User: What is the target?

Model: It is a peptidase A2 domain-containing protein from the nematode Oesophagostomum dentatum, possibly just one domain of it. The site is an exposed strand edge and the neighbouring face of the sheet.

User: Here are the sequences.

Target: MTATALAFSMESMDYEPVTVFFDTGAQKSFINSERNASLQLPTARNTSFTVRGFGGRIEKFTSSEVSLTLKNLTSGKEIKGVAIQTKSPLTSAMSTAKLSFADKKFIRKQKIRVAQPTFEDRLITPDIVVGQDLIDSFLLRDQPCITLPSRLALTPTAFGFAISGRSLI

Starting binder, a 75-residue minibinder: GKVARFRFRLRGFRVTIDVRFDGNNTTFDVFVEPADPGASVSEDEDAAALDAVAEFIEQYINSLHRRARRLIARQ

Predicted starting complex, target first:
Amino acid sequence: MTATALAFSMESMDYEPVTVFFDTGAQKSFINSERNASLQLPTARNTSFTVRGFGGRIEKFTSSEVSLTLKNLTSGKEIKGVAIQTKSPLTSAMSTAKLSFADKKFIRKQKIRVAQPTFEDRLITPDIVVGQDLIDSFLLRDQPCITLPSRLALTPTAFGFAISGRSLI
Amino acid sequence: GKVARFRFRLRGFRVTIDVRFDGNNTTFDVFVEPADPGASVSEDEDAAALDAVAEFIEQYINSLHRRARRLIARQ
């Protein structure tokens, strides 16, 4: 389940599109380290890790706690000051859900605001993975899911309706 | 100044973590060794251990920070 949101960039002083992946199997949320660098998000804490293995093997990595402001593409509602950790690598590329012709017709007829810029499936690499620590900040649990003709579900989120492969109603 | 130190077992390994705070920077020095002293460990097992430890630290980074601050405060 993915959504497109706007993230405020301190580099450009404007909002830029980002892809959010909702991963209910993850306990912790992350932003891609390279995407954080391009947005120049405010940093609260830097953490360095040096991991030393048995035979002198050494791995080094860093993570920062940063502050992220996200915005709904269409409504303009903001979620300010989201604390999130950086991670690299974050995820591999994934395909968005494929909408049938009937699905697209239904969405247009009902004027449903879907949290993505196009109805076409595409290969994306998420900028943000939302896990259990932040999921309640972004899911709108007081709104019902919508079942599409193909039996895909539209899940209400702070960024609009996100397409998932599971109908909950 | 002080360094907080943790030791624990994770998936058959002994893990020691030294944590240092310096302003808004935190440094984790992590030492991974076999749970059984003198056990022979393949390169694949060593790499898997480092990955498992790295993943654990990333998932629990906030808890590790809190625990380290408590230990330093007791010094």

How do they fit together?

Model: The binder's third strand pairs through backbone hydrogen bonds with the target strand from Asn46 to Arg52. Its helix lies across target Phe49, Val51 and Phe61, and several of its side chains gather around target Phe54, in a loop. All structures and outcomes here come from a structure prediction model, and none from binding measurements. Each mutant is compared with the baseline, the best design so far.

User: What does V32I+I57Y do?

Model: It is predicted to be damaging. Binder Val32 pairs with the backbone of target Arg52 and rests against Phe54, while binder Ile57, on the helix, touches target Phe49. Both replacements are larger and may crowd the interface, but the mutant has no reliable placement, so the cause is uncertain.

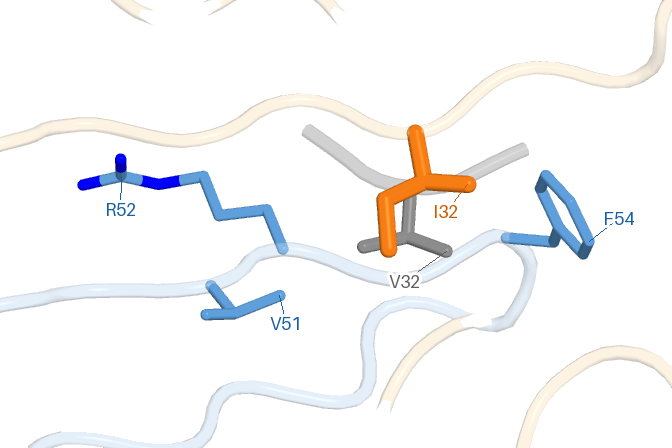
V32I, with the old side chain in gray, the new one in orange, and target Val51, Arg52 and Phe54 in blue. These views use one predicted model apiece and draw its polar contacts as dashes; only those that persist from model to model count as bonds in the text.

User: And E43Y+E58D?

Model: This pair is predicted to be severely damaging. On the binder's helix, Glu43 only grazes target Arg57, but Glu58 lies against target Phe30 and Phe61 and forms a salt bridge with Lys87. The shorter aspartate may not reach them, though with two changes and no trustworthy pose that remains a guess.

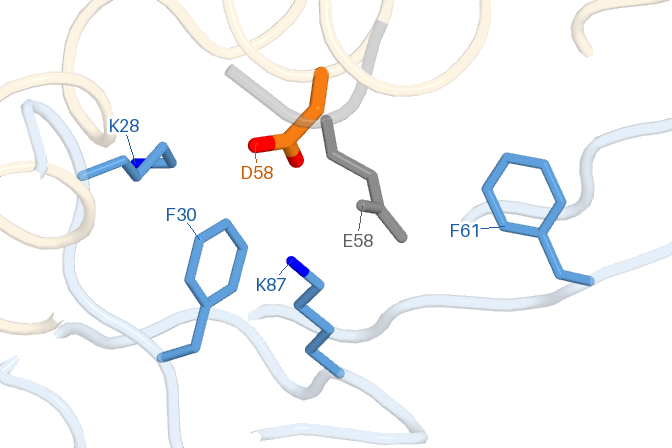
E58D laid onto the baseline's pose, with target Lys28, Phe30, Phe61 and Lys87.

User: What about E43R+V53R?

Model: The prediction is strongly damaging, with no dependable complex. Binder Glu43 and Val53 make only glancing contact with target Arg57 and Val51, respectively. Plausibly, one new arginine repels the target's arginine, or the other forces a long charged chain into a nonpolar spot.

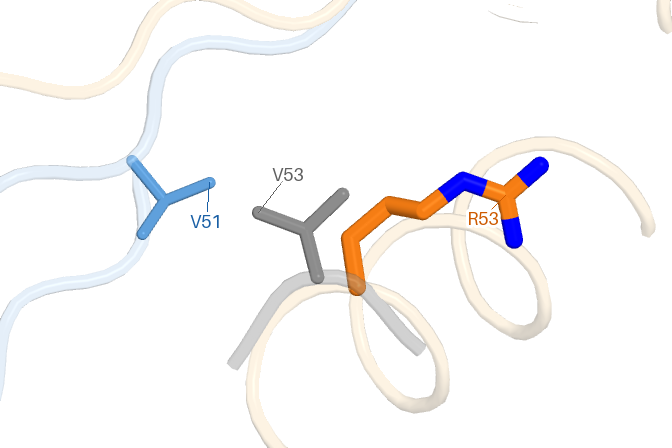
V53R laid onto the baseline's pose, beside target Val51.

User: How does F28Y fare?

Model: It is predicted to be damaging. Like the phenylalanine, binder Tyr28 sits in the pairing strand, touches target Thr47 and Phe49, and bonds to the backbone of Ser48 and Thr50. The added hydroxyl may be awkward to bury, but the contacts do not explain the loss.

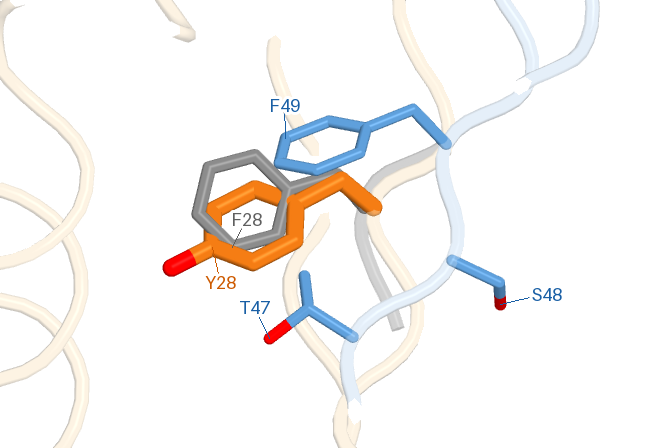
F28Y with target Thr47, Ser48 and Phe49.

User: What happens with V30D?

Model: This change is predicted to be highly damaging. Binder Val30, in the middle of the pairing strand, bonds to the backbone of target Thr50 and Arg52 and leans on Val51. Aspartate suits strands poorly and is costly to bury, which probably explains why no convincing pose remains.

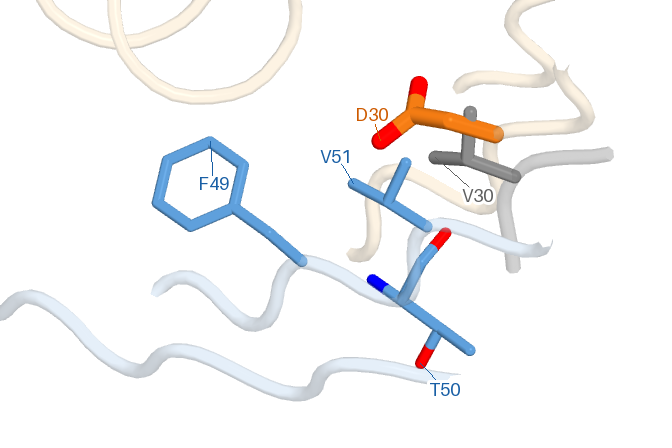
V30D with target Phe49, Thr50 and Val51.

User: And N24D+L50I?

Model: It is predicted to be strongly advantageous and becomes the baseline. Binder Asp24, in a loop, keeps the backbone bond to target Asn46, and helix residue Ile50 meets target Val51, Gly53, Arg57 and Glu59 as the leucine did.

The differences lie elsewhere. Binder Ala47 now touches target Arg57, binder Glu58 reaches target Phe49 as binder Ile61 leaves it, and binder Asn62 hydrogen-bonds to target Arg45. Binder Arg69 also no longer sits near that like-charged arginine. The helix may be seated better, though neither change can be credited alone.

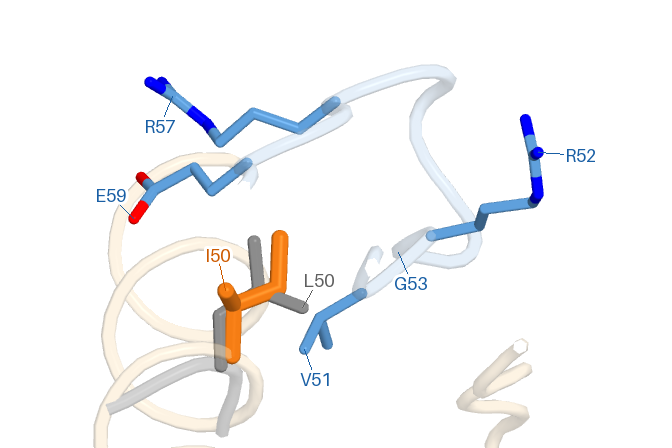
L50I with target Val51, Arg52, Gly53, Arg57 and Glu59.

User: What does F28W+D46N do?

Model: The combination is predicted to be damaging. Binder Trp28 keeps the phenylalanine's contacts. On the helix, binder Asn46 retains the aspartate's hydrogen bond to the backbone of target Phe54 and touches Arg57, but drops the bond to Gly55. Along the strand, binder Thr26 loses its packing on target Thr47, and binder Val32 its backbone bond to target Phe54. The bulky ring may disturb the pairing, but the lost charge could also matter.

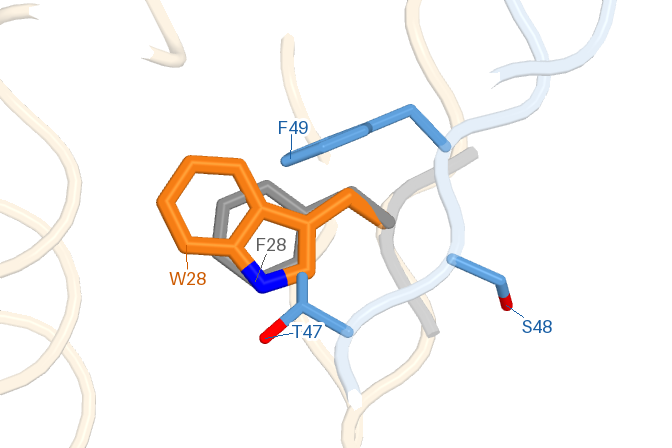
F28W with target Thr47, Ser48 and Phe49.

User: What about E43P?

Model: It is predicted to be tolerated, with no gain, so the baseline stands. Neither glutamate nor proline at binder position 43 keeps steady contact with the target. Proline often fits near the start of a helix, which may be why it costs nothing apparent.

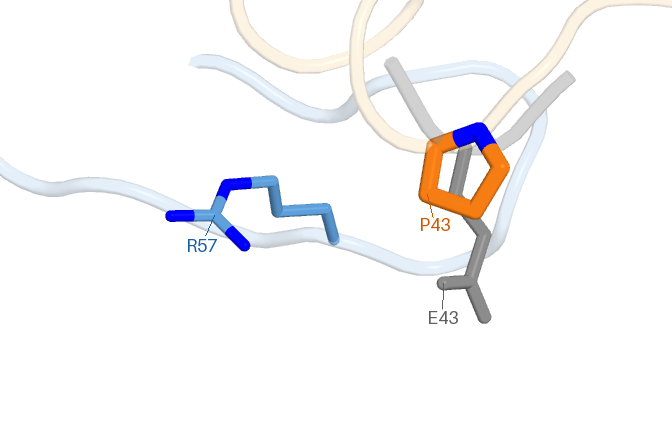
E43P with target Arg57.

User: And F28Y+D29P?

Model: Together they are predicted to be severely damaging, leaving no reliable pose. Binder Phe28 is part of the strand pairing, while binder Asp29 only brushes target Thr50 and Arg52 in this baseline. Proline lacks a backbone NH and could distort the binder's strand, although the tyrosine may contribute.

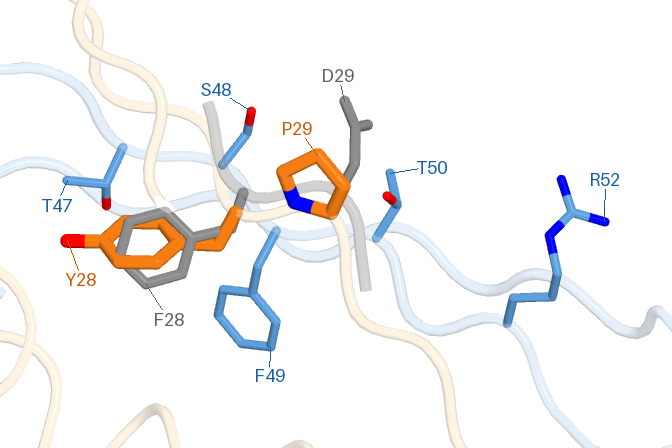
F28Y+D29P with target Thr47, Ser48, Phe49, Thr50 and Arg52.

User: How does E58L+Q59N fare?

Model: This mutant is predicted to be advantageous and is carried forward as the baseline. Binder Leu58 gives up the salt bridge to target Lys87 and instead nestles against Phe30, Phe49, Phe61 and that lysine. Binder Asn59, like the glutamine, hardly meets the target. Binder Tyr60 gains a hydrogen bond to target Gln27, and binder Ile61 returns to target Phe49. The aromatic patch probably suits leucine better than a charge, though that change is not tested alone.

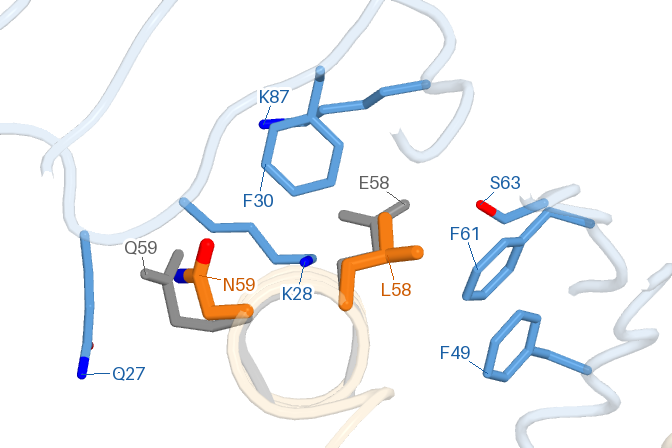
E58L+Q59N with target Gln27, Lys28, Phe30, Phe49, Phe61, Ser63 and Lys87.

User: What happens with D46M?

Model: It is predicted to be tolerated and is not kept. Binder Asp46 only skims the target loop in this baseline, whereas methionine lies against target Gly53 and Phe54. That gain may be offset as binder Ile50 leaves target Gly53 and binder Asn25 loses its hydrogen bond to target Asn46.

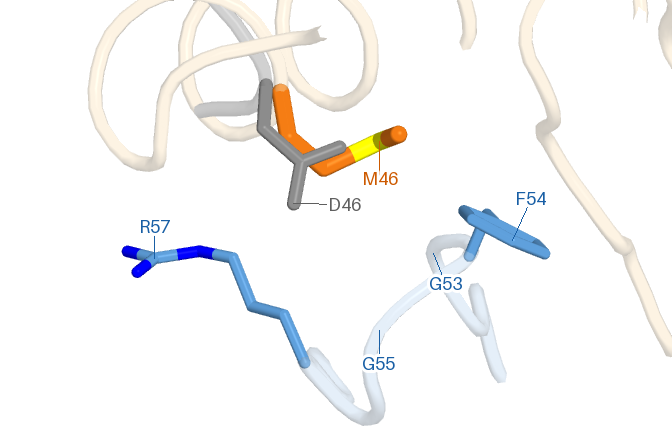
D46M with target Gly53, Phe54, Gly55 and Arg57.

User: And F28Y+A47V?

Model: The pair is predicted to be tolerated, and the baseline stays. Binder Tyr28 keeps the phenylalanine's contacts, and binder Val47 touches target Arg57 as the alanine does, while the bond from binder Asn25 to target Asn46 disappears. Tyrosine's cost thus seems to depend on context, for reasons the contacts do not reveal.

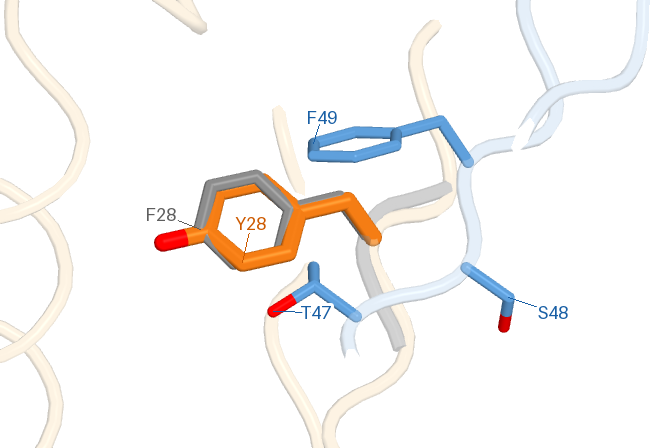
F28Y with target Thr47, Ser48 and Phe49.

User: What about D24N+E43T?

Model: These changes are predicted to be tolerated, without improving on the baseline. Binder residue 24 keeps its backbone bond to target Asn46. Binder Thr43 gives up a salt bridge that the glutamate makes with target Arg57 in this baseline. Neither charge looks essential, which hints that L50I mattered more than N24D earlier.

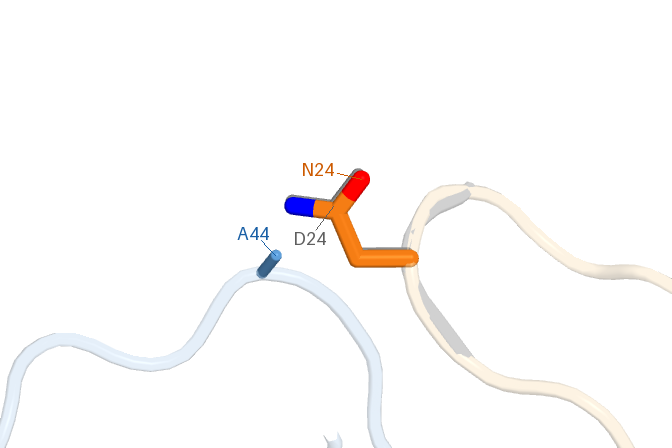
D24N with target Ala44.

User: What does F28Y+I61Q do?

Model: It is predicted to be damaging. Binder Tyr28 again keeps the same partners. Binder Ile61 rests on target Thr47, Phe49 and Gln85, and glutamine still touches the first two while hydrogen-bonding to Thr47 and Gln85. The bond from binder Asn25 to target Asn46 is lost. The new polar contacts may not repay the loss of nonpolar bulk, though the tyrosine could share the blame.

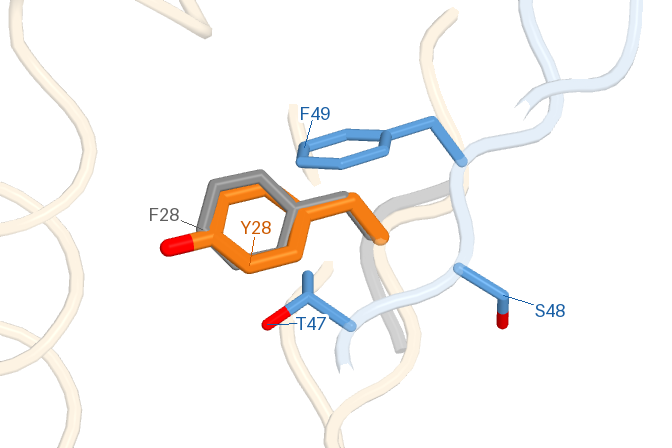
F28Y with target Thr47, Ser48 and Phe49.

User: And N25A?

Model: The change is predicted to be tolerated but is not adopted. Alanine at the start of the binder's pairing strand removes the hydrogen bond to target Asn46 and leaves only a faint touch. That bond therefore appears dispensable.

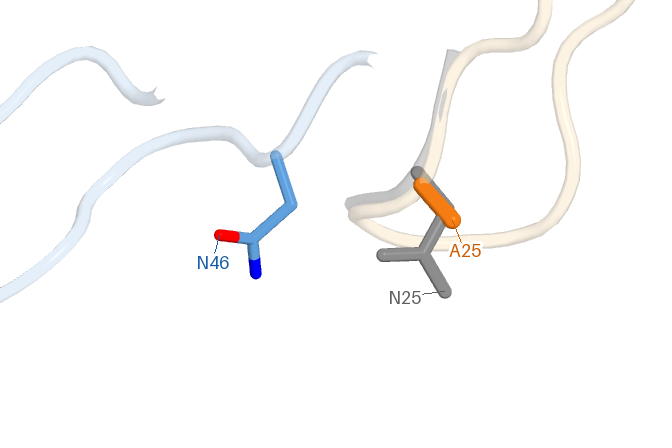
N25A with target Asn46.

User: How does F28M fare?

Model: It is predicted to be advantageous, giving a new baseline. Binder Met28 preserves the packing on target Thr47 and Phe49 and the backbone bonds to Ser48 and Thr50. Binder Val53 now meets target Val51, and binder Asp46 touches target Gly55 and bonds to the backbone of Arg57, while binder Ile61 leaves target Phe49. A slimmer, flexible side chain may let the helix settle better than an aromatic ring does.

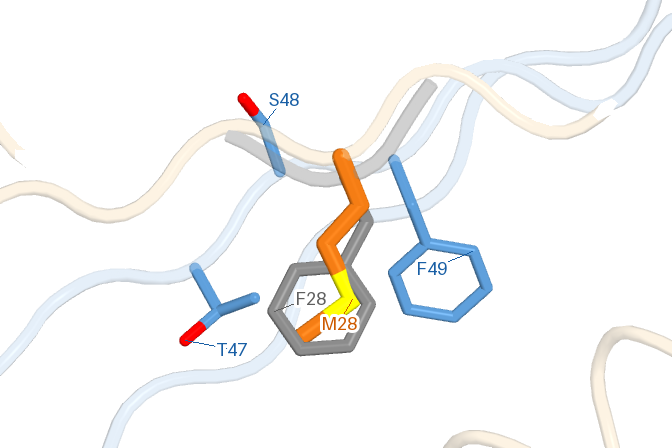
F28M with target Thr47, Ser48 and Phe49.

User: What about F31M+N62G?

Model: This mutant is predicted to be tolerated, and the baseline is unchanged. Binder Met31 mostly loses the phenylalanine's contact with target Arg52, and binder Gly62 cannot make the asparagine's hydrogen bond to target Arg45. Binder Arg69 also comes near that arginine again, and binder Val53 leaves target Val51. These contacts seem to matter little here.

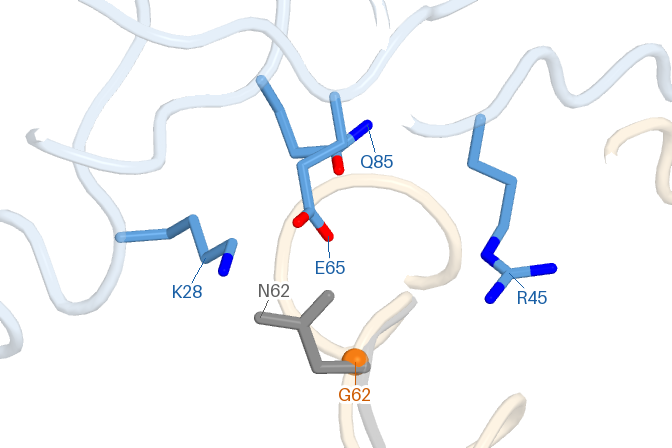
N62G with target Lys28, Arg45, Glu65 and Gln85.

User: Which design is best overall?

Model: The one carrying N24D+F28M+L50I+E58L+Q59N. It is predicted to be far better than the start, with a confidently modelled interface.

Final binder: GKVARFRFRLRGFRVTIDVRFDGDNTTMDVFVEPADPGASVSEDEDAAAIDAVAEFILNYINSLHRRARRLIARQ

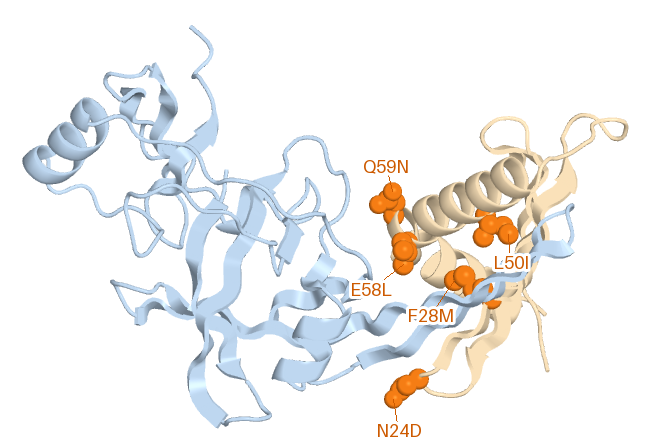
The final complex, with the target in pale blue, the binder in pale orange, and side chains that differ from the start as orange spheres.

User: What does this target want from a binder?

Model: The predictions favor an unbroken strand, binder residues 24 to 32, paired with the target from Asn46 to Phe54. Along it they favor methionine at 28 against target Thr47 and Phe49, valine at 30 against target Val51, and keeping valine at 32 by target Phe54.

On the binder's helix they favor nonpolar side chains: isoleucine at 50 over target Val51, leucine at 58 among target Phe30, Phe49 and Lys87, and the original Val53, Ile57 and Ile61. The evidence for these, and for Val32, comes from paired changes, so it is less certain. Binder positions 24, 25, 31, 43, 46, 47 and 62 each accept at least one substitution.

The predictions argue against aspartate at binder position 30 and, more tentatively, proline at 29, larger aromatics at 28 or 57, arginine at 53, aspartate at 58 and glutamine at 61. Overall, they favor backbone pairing and well-fitted nonpolar packing over extra side-chain hydrogen bonds or salt bridges.